The target is a DUF1732 domain-containing protein from Glossina, and the binder is a 93-residue minibinder built on two helices. Nothing here rests on binding measurements: every structure and every outcome is a prediction.

Target sequence: MAWKFRLFEGKELKKIIEEKLSSINLEIDKLNSNLVTCFKEYRKKLNNKIREINVKYDTNRLEQEIAIVISKTDINEEIDRISIHTKRLFDILNNERLIGMKSNFILQEIIRESNTITSKAININIVKSAIEIKILTEQIREQIQNIE

Starting binder sequence: MSEEDLEDLIELYEIKIDRLDKLIRALLDEVNKLEEDDEKDGGGPDGDDDKDKAKFLIVVALFLYVLLDFAEEIVEGLREMLREERRRRRRRR

The binder's second helix makes most of the contacts. Its L62, F63, V66, L67 and F70 lie along a target helix bearing Y42, L46 and I50, while its D69 and E73 form salt bridges with target K49 and K45. Further along, binder I74 and M81 cover the target surface from I122 to I131. From the first helix, binder Y13 and K16 hydrogen-bond to the backbone of target T118 and S119.

## Round 1: F63Y + G77S

Binder F63 rests against target L46, L62 and E65, and binder G77 only grazes target I124. The pair of replacements is predicted to impair binding, so the starting design stays. The variant has no reliable placement on the target. A hydroxyl may be awkward beside the leucines, or serine may crowd the isoleucine, but the two effects cannot be separated.

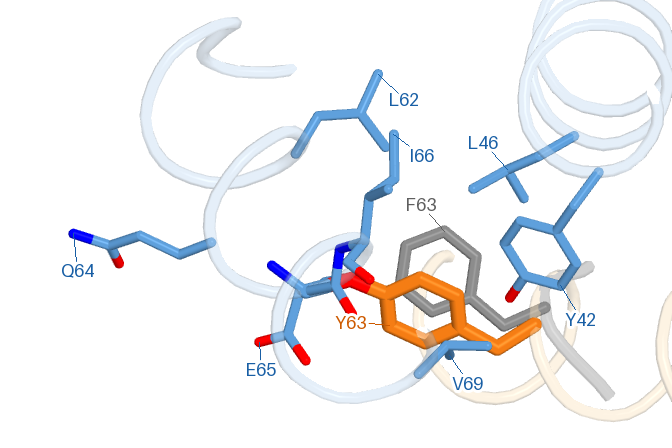
F63Y near target Y42, L46, L62 and E65, with the old side chain gray, the new one orange and target residues blue. These views use one predicted model apiece and draw its polar contacts as dashes; the text follows the consensus of the predictions, so the two can differ.

## Round 2: L9I + L67W

Binder L9 touches target I131, and binder L67 leans on target Y42. This variant underperforms in silico and is dropped. I9 keeps I131 and adds target T118, while W67 leaves Y42 for target T73 and I122. The large indole may fit poorly where leucine sat, though the isoleucine could also contribute.

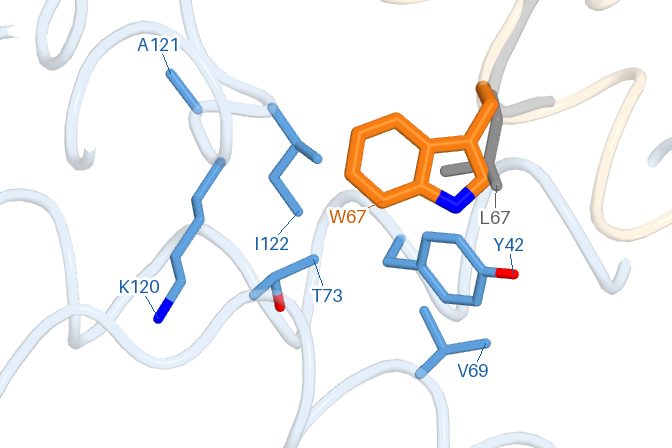
L67W with target Y42, T73 and I122.

## Round 3: F70M

Binder F70 sits among target E41, Y42, K45 and I122. With methionine there, the design is predicted to bind better and becomes the best design so far. M70 has the same neighbours, so the gain probably comes from fit: a flexible, unbranched chain can follow a surface that a rigid ring cannot. Nearby, binder D69 switches its salt bridge from target K49 to K45, and binder V66 loses touch with K49.

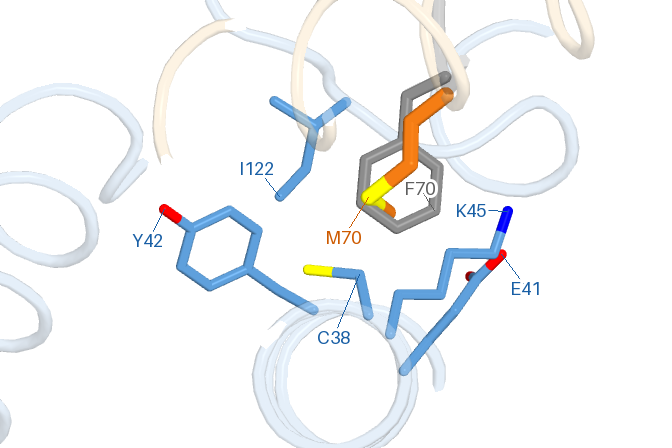
F70M among target E41, Y42, K45 and I122.

## Round 4: Y65L

Binder Y65 lies against target K49. Leucine leaves predicted binding essentially unchanged and is not kept. L65 still touches K49, binder V66 regains that lysine, and binder D69 swings back to it from K45. Either side chain can apparently cover the lysine's hydrocarbon stem, with no evident need for a ring.

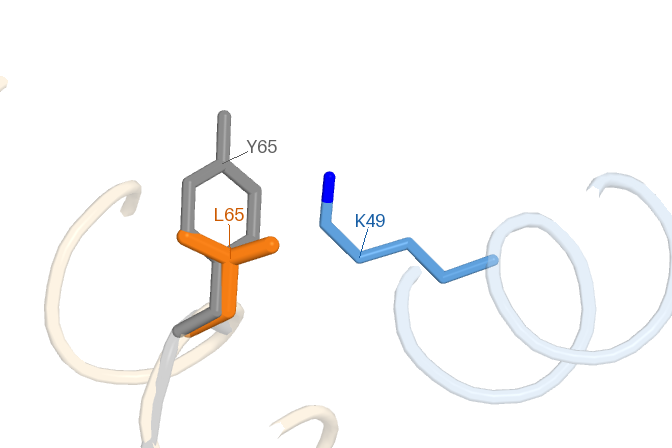
Y65L beside target K49.

## Round 5: F56L + L62F + L67W

Binder F56 brushes target Y57, R61 and E65, binder L62 nestles against target K49, I50 and I53, and binder L67 meets target Y42. Together the replacements are predicted to impair binding severely, and M70 remains the only change retained. No dependable complex emerges. Bulky rings at both 62 and 67 could hold the helices apart, although no single replacement can be blamed.

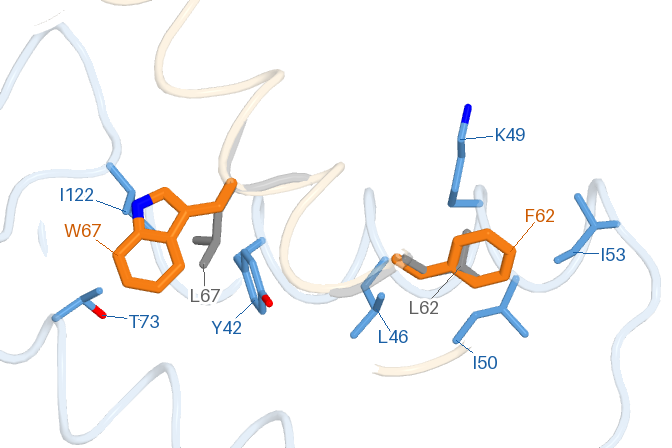
L62F and L67W with target Y42, K49, I50, I53 and I122.

## Round 6: L9F + L62K + L78F

Binder L9 contacts target I131, binder L62 covers target K49, I50 and I53, and binder L78 skims target I124, V127 and I131. The variant is predicted to bind much worse and is discarded. Its position on the target is uncertain. Lysine at 62 would bring a charge against isoleucines and close to another lysine, a plausible cost, but the added phenylalanines may matter too.

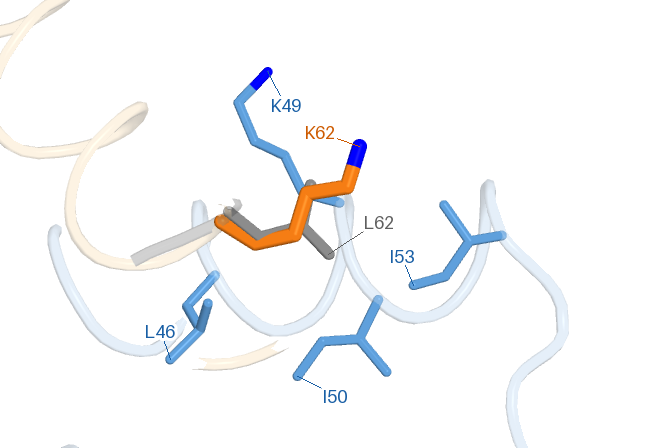
L62K near target L46, K49, I50 and I53.

## Round 7: D5E

Binder D5 has no lasting contact with the target. Glutamate performs about the same in silico, so aspartate stays. E5 also makes no steady contact, and binder M1 slips off target I135. Lengthening an acidic side chain away from the interface would be expected to do little.

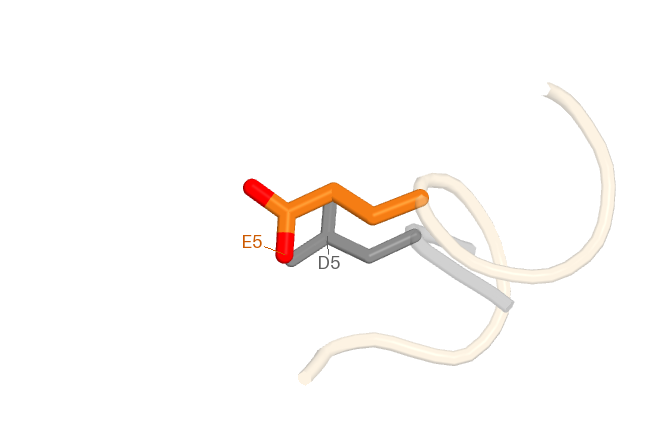
D5E, with no target residue close enough to draw.

## Round 8: L67K + M70K

Binder L67 and M70 both touch target Y42, and M70 also meets target E41, K45 and I122. Predicted binding is far worse with the two lysines, and neither is kept. The variant finds no convincing pose. Although target E41 offers a possible charge partner, burying amino groups around Y42 and I122 probably costs more than such a pairing could repay.

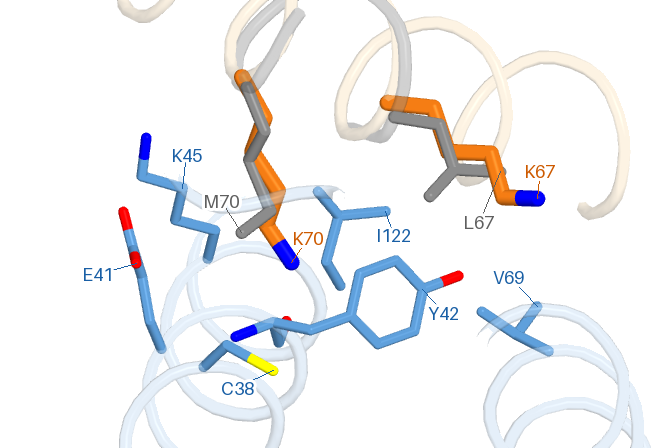
M70K and L67K, laid onto the earlier design's pose, near target E41, Y42, K45 and I122.

## Round 9: G77I + L78V + M81Q

Binder G77 and L78 lightly touch target I124, with L78 also near target V127 and I131, and binder M81 rests on target K128 and I131. This combination underperforms by a wide margin in silico and is set aside. With no trustworthy pose, the cause is open. Isoleucine adds bulk where there was no side chain, both it and valine suit helices less than leucine does, and glutamine makes a greasy contact polar.

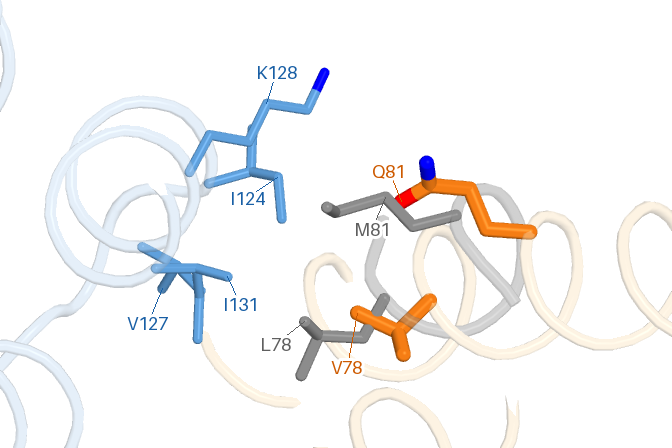
M81Q and L78V with target I124, V127, K128 and I131.

## Round 10: Y13L + K16S + L67I

Binder Y13 hydrogen-bonds to the backbone of target T118 and touches target V127, binder K16 bonds to the backbone of target S119, and binder L67 lies on target Y42. The replacements are predicted to impair binding greatly, leaving the best design so far unchanged. How this variant would dock is unresolved. Leucine lacks a hydroxyl and serine is probably too short, so the first helix may lose its polar anchors, though I67 could share the blame.

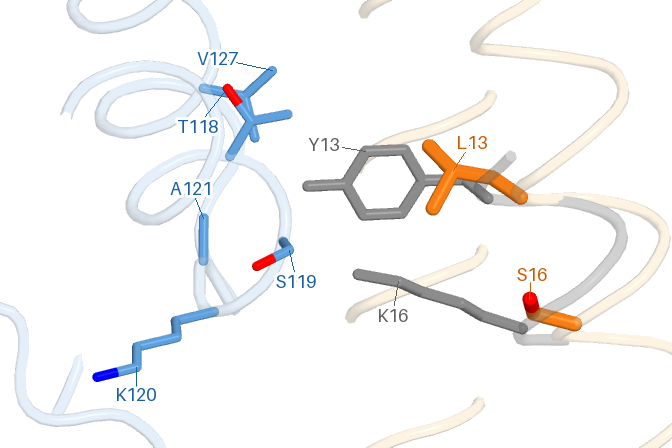
Y13L and K16S near target T118, S119, A121 and V127.

## Round 11: V59L + A71H + I74V

Binder V59 touches target Y57, binder A71 makes no steady contact, and binder I74 spans target I122, N123, I124 and V127. The variant outperforms the best design so far in silico, and all three replacements are carried forward.

L59 now meets target I50, H71 reaches target I122, and V74 keeps I122 through I124 while giving up V127. Binder L67 gains target V69 and I122, and binder Y13 adds a hydrogen bond to the backbone of target A121, though binder M1 loses target I135. A snugger fit around the target's A121–N123 loop may explain the gain, but no one replacement can take the credit.

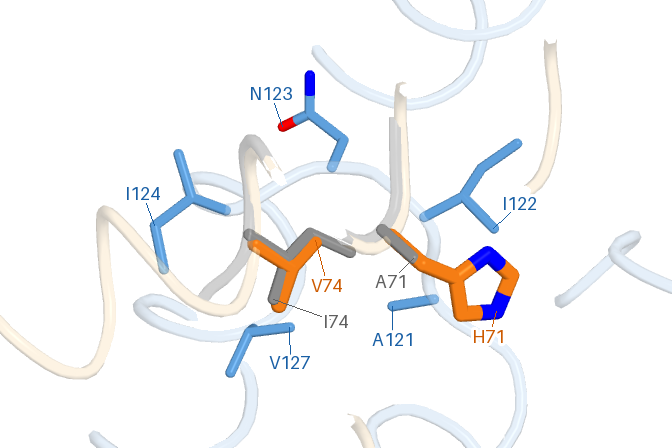
I74V and A71H beside target A121, I122, N123, I124 and V127.

## Round 12: R91A

Binder R91, in the arginine-rich tail, has no steady partner on the target. Alanine makes no appreciable difference to predicted binding and is not adopted. It stays clear of the target too, suggesting that this charge contributes little.

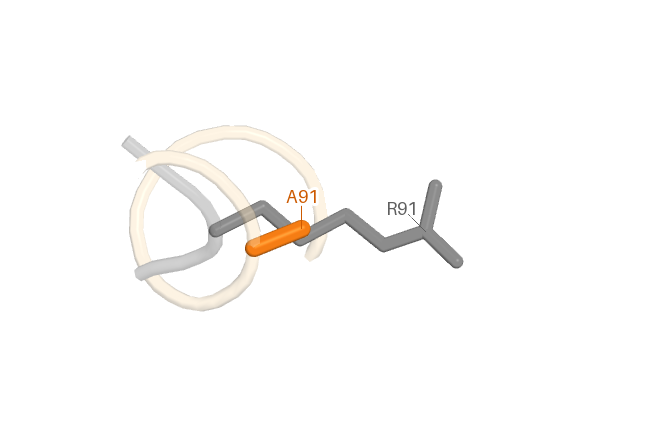
R91A, with no target residue near enough to show.

## Round 13: K55Q + F63A

Binder K55 makes no persistent contact. Binder F63 presses on target L46, L62 and E65, with a backbone hydrogen bond to target Y42. This pair is predicted to improve binding and joins the best design so far.

A63 keeps the hydrogen bond and the L46 contact, and Q55 just reaches target K56. Binder L59 gains target R61 and L62, and binder V60 gains target E65, while binder L67 leaves Y42. Removing the ring seems to let neighbouring residues settle against the target, which would fit the poor showing of the Y63 variant in round 1. Losing a positive charge near target K56 could help as well.

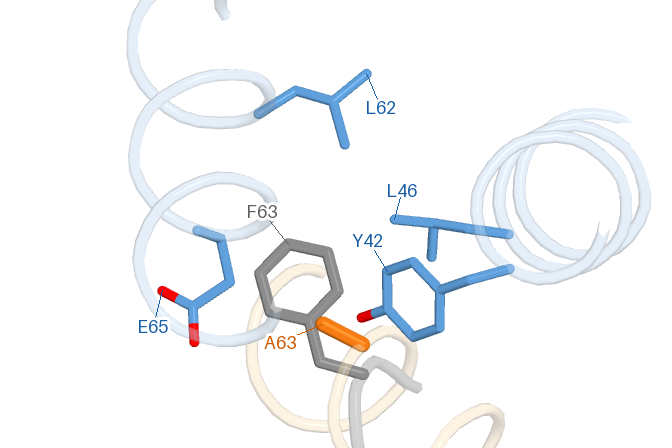
F63A with target Y42, L46, L62 and E65.

## Round 14: D5E + I24V + P45G

None of binder D5, I24 and P45 touches the target steadily. The variant is predicted to bind about as well as before and is not retained. The new residues also stay out of the interface, probably explaining the lack of effect. Elsewhere, binder L62 picks up target V55 and binder M70 touches target K45, while binder L59 loses target I50.

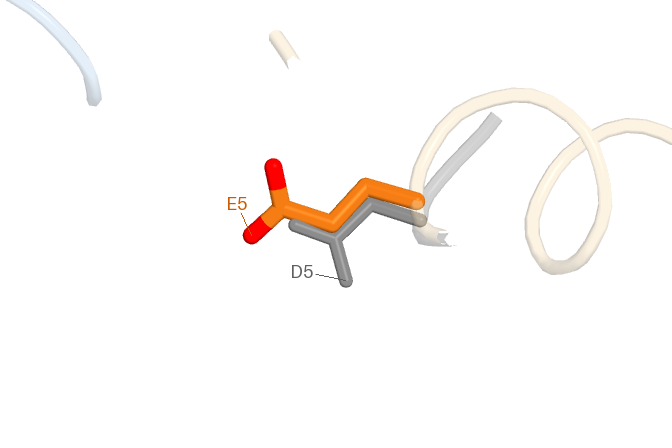
D5E, with no target residue within drawing range.

## Round 15: M1Y + L12F + V60N

Binder M1 lies on target I131, binder L12 on target S119, and binder V60 on target E65. Predicted binding holds level, and the replacements are left behind. Each new residue keeps its predecessor's partner, and Y1 adds target I135. These positions seem tolerant, although opposing effects could be cancelling.

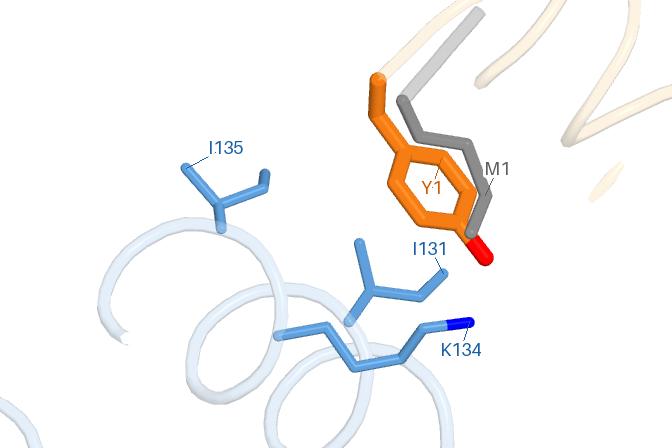
M1Y near target I131, K134 and I135.

## Round 16: L9M + K16R + F56V

Binder L9 is in faint contact with target T118, V127 and I131, binder K16 bonds to the backbone of target S119, and binder F56 rests on target R61. In silico the result is a tie, so the best design so far stands. M9 settles on T118 and I131, V56 keeps R61, and R16 bonds to the backbones of both T118 and S119. Arginine appears to preserve the lysine's role, but the added contacts bring no predicted gain.

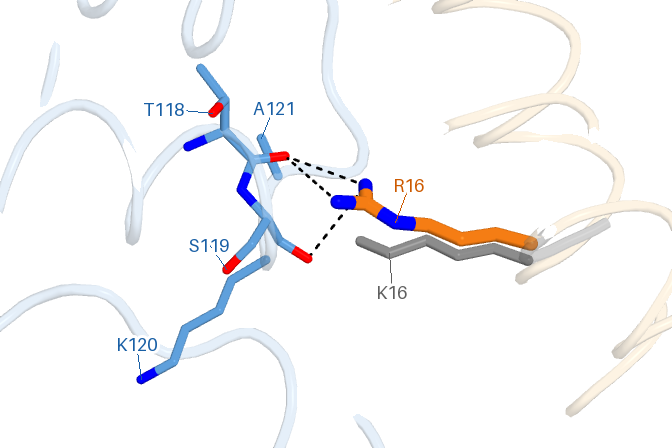
K16R beside target T118, S119, K120 and A121.

## The resulting design

The best design overall is the one from round 13, carrying K55Q + V59L + F63A + M70 in place of F70 + A71H + I74V. It is predicted to bind far better than the start, and its modelled interface is well defined.

Final binder sequence: MSEEDLEDLIELYEIKIDRLDKLIRALLDEVNKLEEDDEKDGGGPDGDDDKDKAQFLILVALALYVLLDMHEEVVEGLREMLREERRRRRRRR

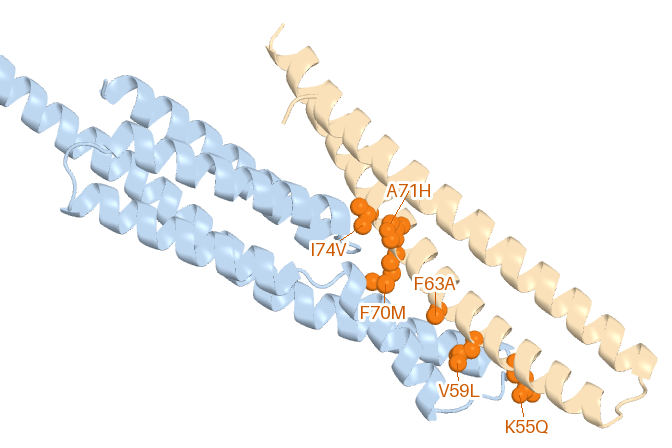
The final complex, with the target pale blue, the binder pale orange and side chains that differ from the start as orange spheres.

## What this target wants

The predictions favor a helix with modestly sized nonpolar side chains along the target. Binder L59 and L62 cover target I50, a small A63 meets target L46, and binder V66 and M70 flank target Y42. Binder L67, M70, H71 and V74 gather around target I122, and binder L78 and M81 continue onto target I124 and K128. Only methionine at 70 is shown to help on its own; the other gains come in groups.

On the polar side, the predictions favor keeping binder Y13 and a long hydrogen-bond donor at 16, lysine or arginine, against the target backbone from T118 to A121. Binder D69 and E73 pair with target K45, although E73 also sits near the like charge of target E41.

The combinations that fare poorly in silico argue against large aromatics at binder 62, 63 and 67, lysines at 62, 67 and 70, shortening both 13 and 16, and reworking 77, 78 and 81 together. Replacements away from the interface are predicted to change little.